# Designing a minibinder against a Stormageddonvirus RNA ligase

Our target is an RNA ligase from Stormageddonvirus, possibly just one domain of the protein. RNA ligases join the ends of RNA strands. The site we are looking at combines an exposed strand edge, a neighbouring hydrophobic patch and the loops around them.

Here is the target: MERTADAEQAKRTGGMVALYPTPQSAARVLVAGGEPIEDLHLTIGYLGEDVSGYFSPVEAANAAFGVAQNFPLIQAKVMGHATFNPDGDEPCAVHLVGDNDYLPELYQFVQSHLHANYNLPRQHTPWIPHVTAGYGLTAADLSYTGPIEFDRVQVNWAEEVFGYDLLPPAVF

And here is our starting minibinder: DKIRIVIEISNDGGDEEYETYFSDFEEILRFFGLEFSGDPSDDLEKLKEFFKKNDVKSEIFEI

Folding the sequences together gives this model.
Amino acid sequence: MERTADAEQAKRTGGMVALYPTPQSAARVLVAGGEPIEDLHLTIGYLGEDVSGYFSPVEAANAAFGVAQNFPLIQAKVMGHATFNPDGDEPCAVHLVGDNDYLPELYQFVQSHLHANYNLPRQHTPWIPHVTAGYGLTAADLSYTGPIEFDRVQVNWAEEVFGYDLLPPAVF
Amino acid sequence: DKIRIVIEISNDGGDEEYETYFSDFEEILRFFGLEFSGDPSDDLEKLKEFFKKNDVKSEIFEI
């Protein structure tokens, strides 16, 4: 898969803030020939392909910590599937994630914090929350719809990782 | 049985094309955070206005 080499390059120089699925949820959206289970994620803030121009990861870490302080474990739903860039050189298949009222709120929180502290690249509009299943695949290769839960928020800053757990919602 | 929506989204890297697939119209509106009414004409117009407001080119197929 040609995009796998690009993803490895992005991991070494790029930056993002992302939600990570529980092990059970990761297994539901894992696809043969796709991304490794440990790489499955939902991006909530993109810092660009090369973070070396930024002074410090501290405010990205503060954004992730703020998510952990203000939002519980995210219980969402895979509602559909997409092929990104279907006629391009590196099409990819994704699970579309929605049906959770906290998702737009935590996205706005992270975006506001990152924009206040970094000169971010333009983010996609509208935001299409998704978990990439794999490159060289299409939506036709995907079948899962149903619950998906995210229990961590993590910053990848070049080769550095800063992560925080999301706590289960209180039983009422 | 699926509804396909082709949308064109812009970022710093240029325009990208997304082919999205949903099982029914209610799922589409819920995904985009729009209120589902059950009237197909009204719901379709609501979705088109949403994409227009966000400067997104869209084509909706198999509805």
């Amino acid at each position: 898969m040609e995009r796998t080499a690009d993803a490895e390059q992005a991991k070494r120089t790029g930056g993002m803030v992302a939600l990570y699925p529980t092990p059970q949820s990761a297994a539901r959206v894992l696809v043969a020939g796709g991304e490794p289970i440990e790489d499955l994620h939902l991006t909530i803030g993109y810092l660009g392909e090369d973070v070396s121009g930024y002074f410090s990861p501290v405010e990205a870490a503060n954004a992730a910590f703020g998510v952990a302080q203000n939002f519980p474990l995210i219980q969402a739903k895979v509602m559909g599937h997409a092929t990104f860039n279907p006629d391009g050189d590196e099409p990819c298949a994704v699970h579309l994630v929605g049906d959770n009222d906290y998702l737009p709120e935590l996205y706005q929180f992270v975006q506001s914090h990152l924009h206040a502290n970094y000169n971010l690249p333009r983010q996609h509009t509208p935001w299409i929350p998704h978990v990439t299943a794999g490159y060289g695949l299409t939506a036709a290769d995907l079948s899962y719809t149903g619950p998906i839960e995210f229990d961590r928020v993590q910053v990848n800053w070049a080769e550095e990782v800063f992560g925080y757990d999301l706590l289960p919602p209180a039983v009422f | 049985d699926k509804i396909r929506i082709v949308i064109e989204i812009s970022n710093d890297g240029g325009d990208e094309e997304y082919e999205t697939y949903f099982s029914d119209f209610e799922e589409i509106l819920r995904f985009f955070g729009l209120e589902f009414s059950g009237d197909p004409s009204d719901d379709l117009e609501k979705l088109k206005e949403f994409f227009k407001k966000n400067d997104v080119k869209s084509e909706i197929f198999e509805i």

Every structure and outcome you will meet is a computational prediction, judged at the interface, and none is measured.

The binder has 63 residues, so any higher number belongs to the target. Its second strand pairs with the target's edge through backbone hydrogen bonds to H81, T83 and N85. Its first helix covers the target's M79, L96 and V97, while its first strand and second helix meet the loop around H124 and P126. Each step mutates the binder and is compared with the baseline, the best design so far.

## 1. I7V+E17D+Y18F

We begin on the binder's strands. I7 grazes the target's I128, E17 hydrogen-bonds to N85 and touches P86, and Y18 lies against F84 and I128. Were the binder to take on I7V+E17D+Y18F, the predicted result would be a large loss of binding.

F18 keeps the tyrosine's contacts, but V7 has no lasting partner and D17 retains only its backbone pairing with N85. Trimming these edge contacts may be the cost.

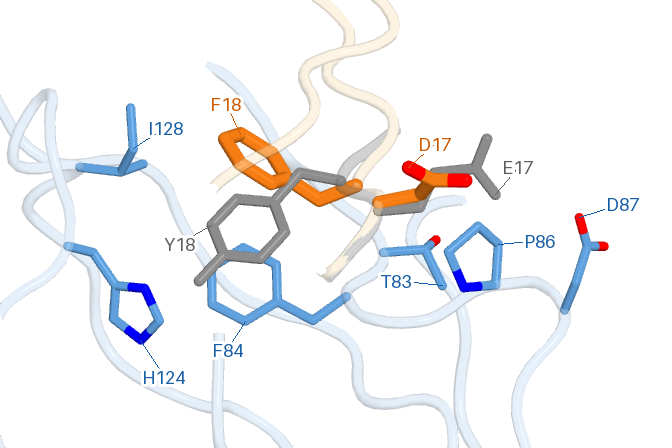
E17D and Y18F near the target's F84, P86 and I128, with old side chains gray, new ones orange and target residues blue. Here and below, any dashes link polar atoms that lie close in one sampled model; the text goes by what most predictions agree on, which may be fewer bonds.

## 2. K2E+Y21F+F31I

K2 brushes the target's H81. Y21 pairs with the H81 backbone and touches A139, while F31 nestles among M79, L96, V97, I128 and P129. The predicted verdict on K2E+Y21F+F31I is strongly destabilizing for binding.

No reliable bound arrangement emerges. A plausible suspect is isoleucine at 31, which cannot span the patch as a ring does.

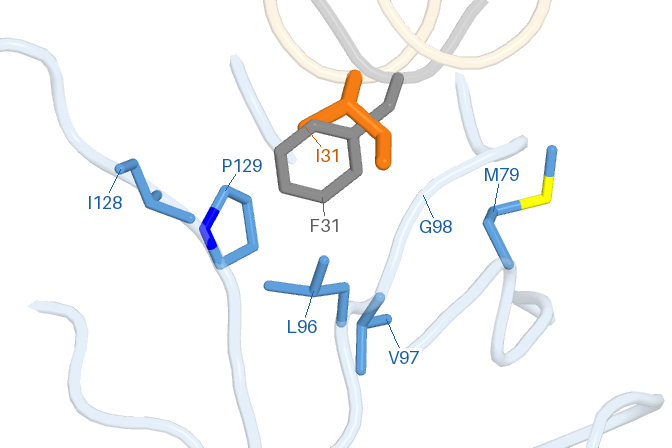
F31I among the target's M79, L96, V97, I128 and P129.

## 3. Y18R+Y21I

Now take both tyrosines of the pairing strand, Y18 over the target's F84 and I128, and Y21 beside A139. When we examine Y18R+Y21I, the computed result is a loss relative to the baseline.

R18 keeps both neighbours and adds a hydrogen bond to N85. I21 stays paired but misses A139, while the binder's E19 leaves P86 and its F32 leaves I128. One new polar bond apparently cannot repay that packing.

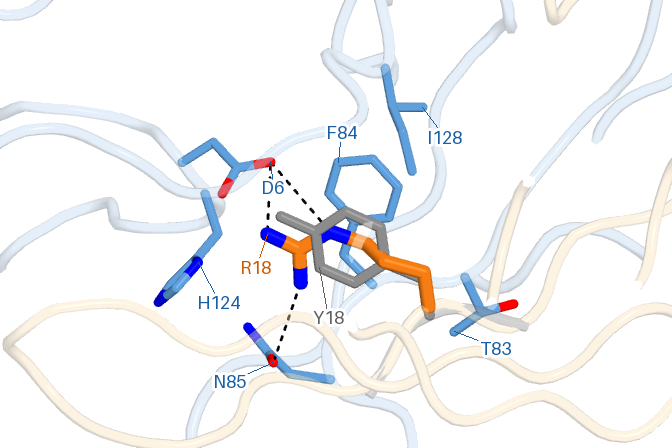
Y18R beside the target's F84, N85 and I128.

## 4. Y18G+F31L+N54Y

Y18 and F31 both touch the target's I128, and N54, on the second helix, rests on P126. With Y18G+F31L+N54Y, the binder is predicted to grip the target far worse.

The model cannot place it with confidence. Glycine removes a side chain and favors strands poorly, and leucine offers less surface than phenylalanine, so either could contribute.

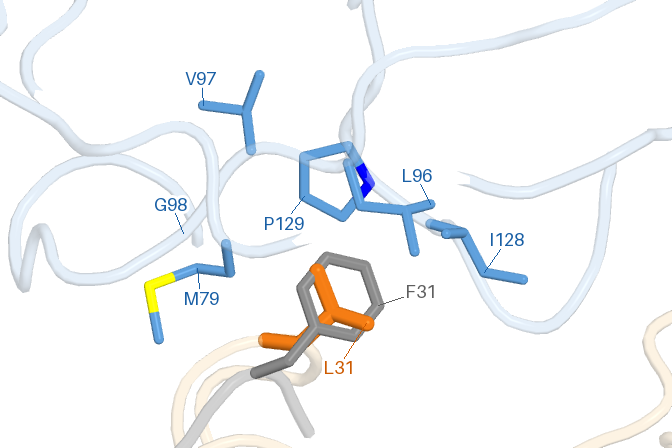
F31L facing the target's M79, L96, V97 and P129.

## 5. S10N+Y21I

S10 only skims the target's R122 and H124, and Y21 reaches A139. Once S10N+Y21I is introduced, the modelled interaction weakens sharply.

N10 skims a little more of the loop. I21 again loses A139, and the binder's E19 slips off P86. Such modest changes do not explain so large a drop.

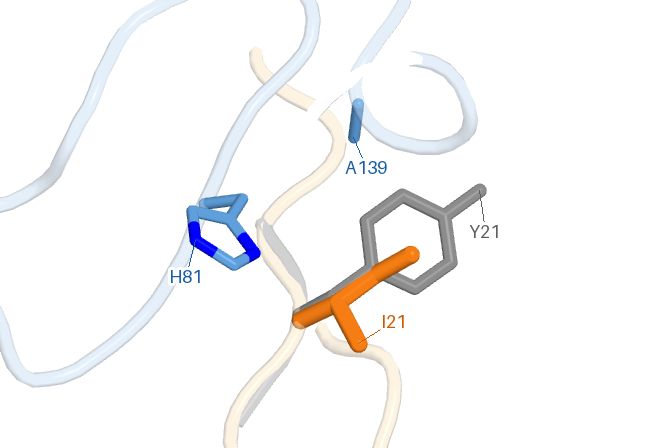
Y21I beside the target's H81 and A139.

## 6. D12F+Y18W

D12, in a binder loop, touches the target's P121 and R122 and hydrogen-bonds to the R122 backbone. Y18 covers F84 and I128. Were we to make D12F+Y18W, the expected result would be a severe loss of binding.

The complex has no trustworthy pose. Phenylalanine's side chain cannot make aspartate's hydrogen bonds, and tryptophan may crowd the strand interface.

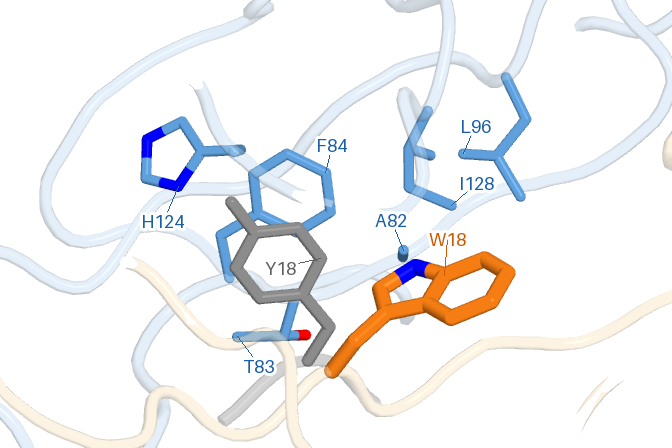
Y18W near the target's F84, H124 and I128.

## 7. E17I+Y21L+F31R

E17 and Y21 pair with the target's N85 and H81, and F31 occupies the hydrophobic patch. For E17I+Y21L+F31R, the computed verdict is heavily destabilizing for binding.

Again the placement is uncertain. Arginine at 31 would push a charge among nonpolar side chains, a likely penalty, though it is not tested alone.

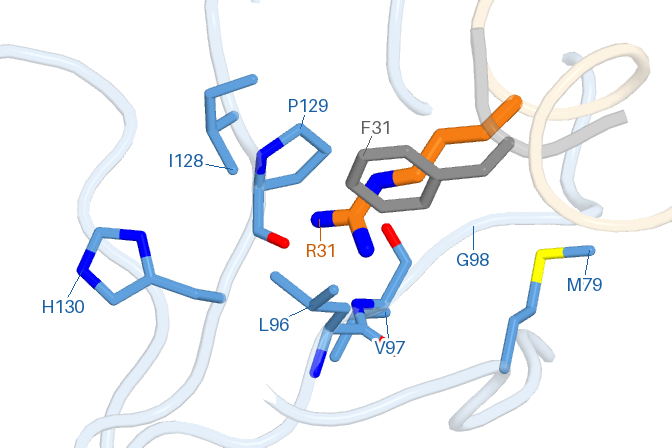
F31R by the target's M79, L96 and P129, with the variant overlaid on the earlier design's pose.

## 8. E17I+F31L

E17 sits on the target's P86, close to the like-charged D87, and F31 bridges from M79 to P129. Examining E17I+F31L, we find a large predicted loss against the baseline.

Here we have a pose to read. I17 keeps the backbone pairing and P86, but L31 only grazes the patch. The binder's I7 and I9 gain contacts along the target's T125 to I128 stretch, while E19 loses P86 and N54 loses P126. An underfilled patch seems the likeliest cause.

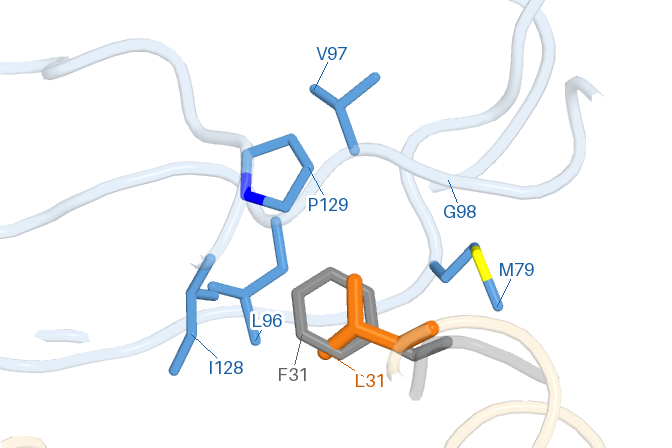
F31L amid the target's M79, V97, I128 and P129.

## 9. Y21M+E27Q+F31I

Y21 touches the target's A139, E27 forms a salt bridge with K77, and F31 covers L96 and its neighbours. With Y21M+E27Q+F31I, the binder's predicted grip is much worse.

No dependable complex appears. Two rings and a charge go together, so we cannot apportion the loss, but shrinking residue 31 is a recurring suspect.

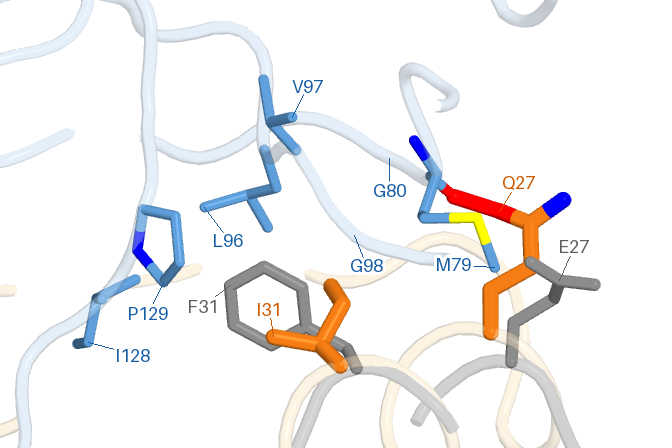
F31I and E27Q near the target's M79, L96 and V97.

## 10. E27I+F31Y

Stay on the first helix, where E27 pairs with the target's K77 and F31 sits in the patch. Once E27I+F31Y is introduced, the predicted interaction strengthens, and this becomes our baseline.

I27 trades the salt bridge for packing against M79. Y31 keeps most of the old ring's neighbours, exchanges I128 for G98, and hydrogen-bonds to the P129 backbone. Probably the ring still fills the space while its hydroxyl finds a partner, though the two mutations share the credit. In this design the binder's R30 also forms a salt bridge with the target's D99.

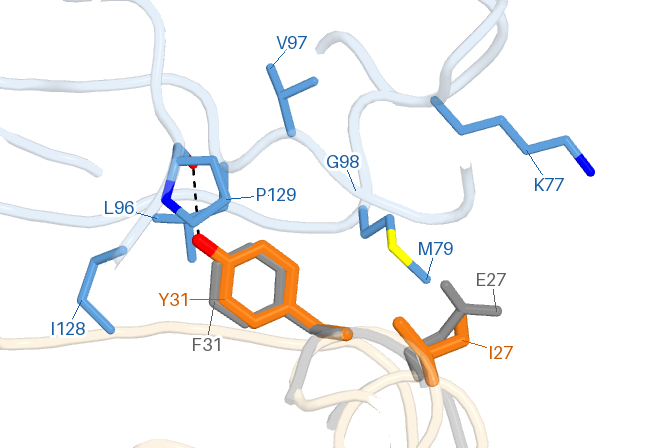
F31Y and E27I with the target's K77, M79, G98 and P129.

## 11. Y21H+F22E

Y21 lies by the target's A139, and F22 presses on M79, G80 and L96. Were the baseline to take on Y21H+F22E, the prediction would be a steep loss of binding.

The binder finds no convincing position. Glutamate at 22 would replace a ring with a charge on a greasy surface, which may well be the main cost.

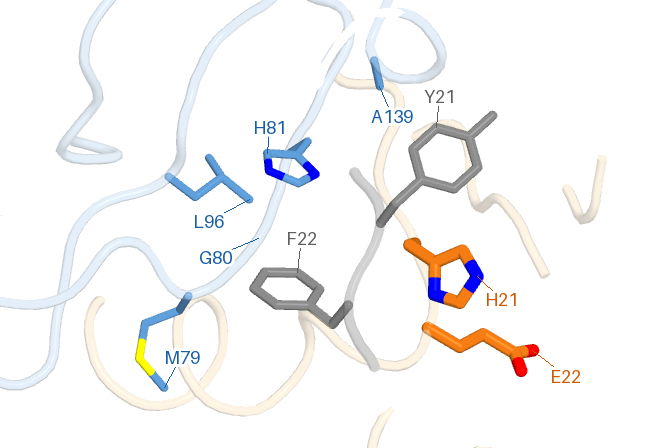
Y21H and F22E near the target's M79, H81, L96 and A139.

## 12. I9E+F50N

Across the interface, I9 contacts the target's H124 and I128, and F50 leans on P126. The modelled verdict on I9E+F50N is strongly destabilizing for binding.

The pose is unresolved. Both mutations make hydrophobic residues polar, which could undermine the loop contacts or the binder's own core.

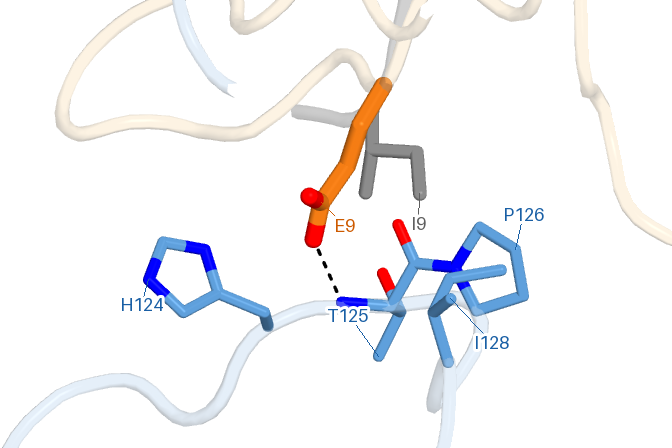
I9E facing the target's H124, P126 and I128.

## 13. E17H+E19N+Y31I

E17 and E19 pair with the target's N85 and T83, and both touch P86. Y31 fills the patch and bonds to P129. For E17H+E19N+Y31I, the predicted result falls far below the baseline.

We get no credible docking. Isoleucine lacks both the ring and the hydroxyl, a plausible explanation, although the strand mutations may contribute.

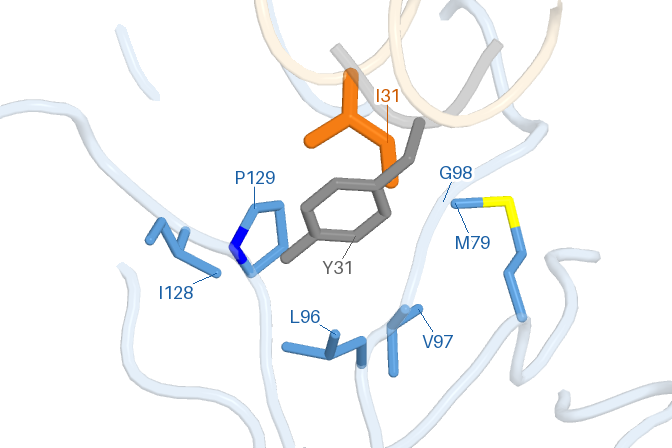
Y31I among the target's M79, L96, G98 and P129.

## 14. E19N+Y21A

Besides pairing along the strand, E19 touches the target's P86 and Y21 touches A139. With E19N+Y21A, the binder is expected to hold the target less well.

Both backbone pairings survive, and both packing contacts vanish. This suggests that the backbone sets the alignment while side chains add to the hold.

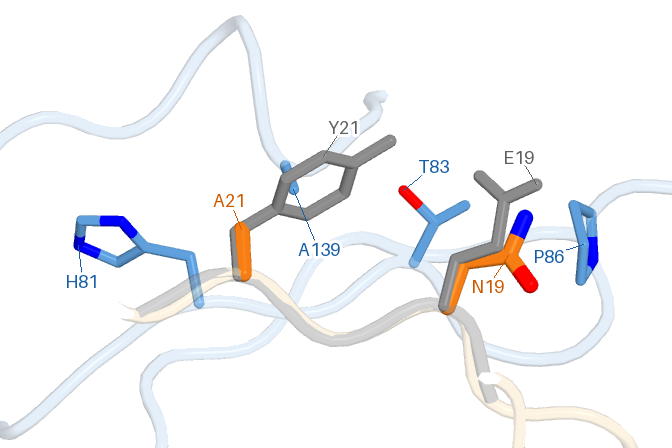
E19N and Y21A along the target's H81, T83, P86 and A139.

## 15. E19L+R30E

E19 meets the target's T83 and P86. R30 bridges to D99, though it is also near the positive K77. Once E19L+R30E is introduced, the computed interaction weakens greatly.

No bound geometry is well supported. Reversing the charge at 30 could turn attraction to D99 into repulsion, but we cannot separate that from the leucine.

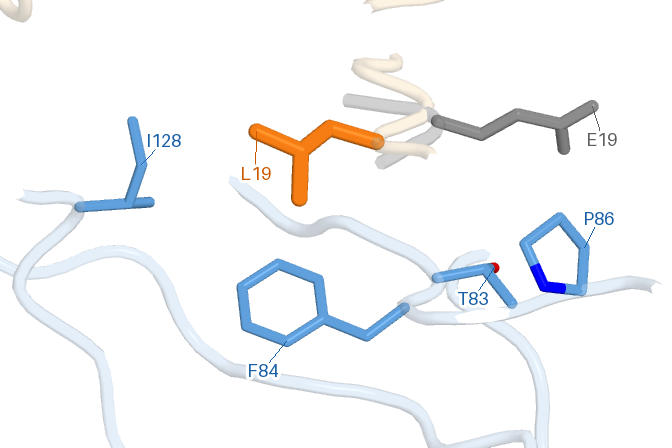
E19L near the target's T83, F84 and P86.

## 16. E17V+T20L+G33R

E17 lies near the target's acidic D87, T20 touches A82 and L96, and G33, in a binder loop, has no regular partner. Were the binder to take on E17V+T20L+G33R, the predicted result would be an improvement in binding. We carry all three forward.

V17 keeps the N85 hydrogen bonds and the P86 contact without the charge clash. L20 packs against L96, and the binder's Y21 now also packs against H81. R33 reaches new ground, forming a salt bridge with D101 and touching P104. Better charge matching is a reasonable explanation, though no mutation is isolated.

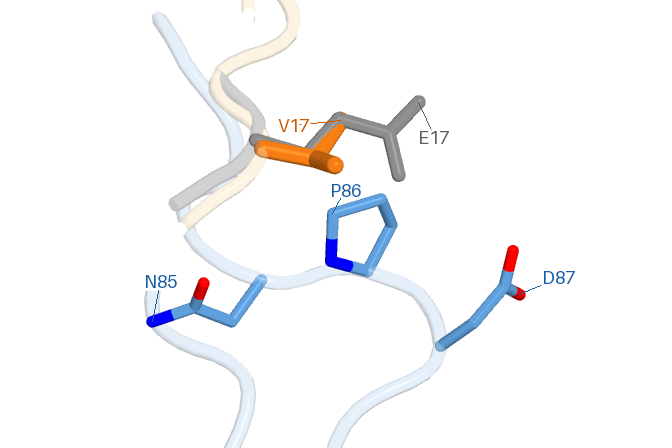
E17V beside the target's N85, P86 and D87.

## 17. Y21N+Y31N+N54I

Y21 rests on the target's H81 and A139, Y31 sits in the patch, and N54 touches P126. The predicted verdict on Y21N+Y31N+N54I is severely destabilizing for binding.

The binder's position becomes unreliable. Asparagine can hydrogen-bond, but at 31 it is probably too short and polar to stand in for tyrosine.

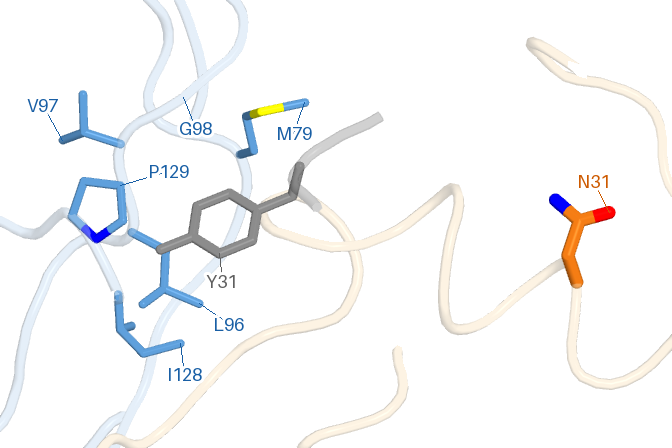
Y31N by the target's M79, L96 and P129, with the variant superposed on the earlier design's pose.

## 18. Y18Q+Y21I+R30K

Y18 covers the target's F84 and I128, Y21 covers H81 and A139, and R30 pairs with D99. When we examine Y18Q+Y21I+R30K, the computed result is rough parity, so the baseline stays.

Q18 keeps only F84, and I21 only its backbone pairing. The binder's V17 loses a hydrogen bond to N85, and E19 loses P86. K30 keeps the salt bridge and adds packing on M79 and D99. Perhaps that compensates, or the improved baseline tolerates more; the contacts do not settle it.

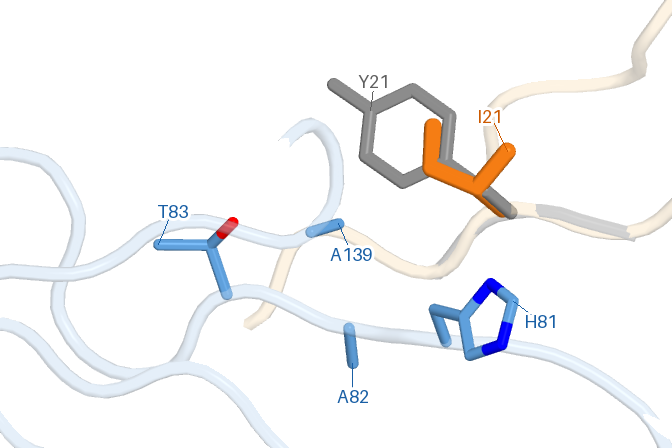
Y21I near the target's H81, A82 and A139.

## 19. R30K+F36Y

R30 sits between the target's K77 and D99, while F36 makes no lasting target contact. With R30K+F36Y, the binder is predicted to grip about as well as before, and the baseline stays.

Y36 remains off the interface. K30 packs against M79 and D99, this time with neither the salt bridge nor the close approach to K77. These changes may roughly cancel.

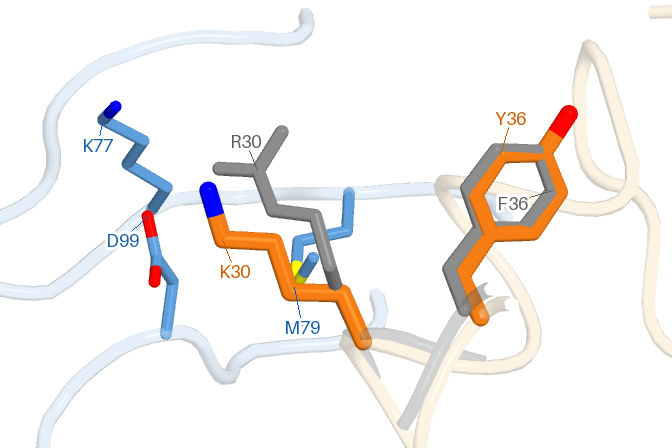
R30K and F36Y, shown with the target's K77, M79 and D99.

## What this target asks of a binder

The best design comes from step 16 and carries E17V+T20L+E27I+F31Y+G33R. Its modelled interface is confident, and it is predicted to bind better than the start.

Here is its sequence: DKIRIVIEISNDGGDEVYELYFSDFEIILRYFRLEFSGDPSDDLEKLKEFFKKNDVKSEIFEI

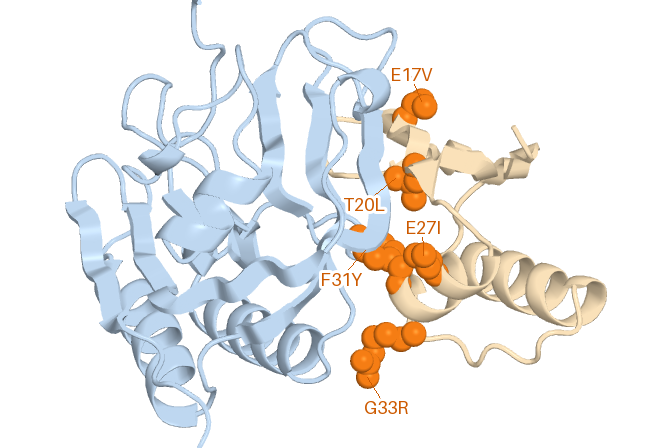
The whole final complex, with the target pale blue, the binder pale orange and side chains that differ from the start as orange spheres.

So what do the predictions favor? Because mutations come in groups, each preference is an inference. First comes a strand whose positions 17, 19 and 21 pair with the target's N85, T83 and H81. Valine suits 17, near the acidic D87, and glutamate at 19 reaches P86. Tyrosines at 18 and 21 add packing, although one variant replaces both without a clear predicted cost.

Next comes a well-filled patch around the target's M79 and L96, with leucine at binder position 20, phenylalanine at 22, isoleucine at 27 and an aromatic ring at 31, ideally a tyrosine bonding to the P129 backbone. At the rim, the predictions favor arginine or lysine at 30, near the target's D99, and arginine at 33, near D101. Against the target's R122 to P126 loop, they favor keeping the hydrophobic I9 and F50 and the hydrogen-bonding N11 and D12.

They argue against acidic residues at binder positions 9, 22 and 30, and most consistently against losing the ring at 31: every variant without it is predicted to bind far worse.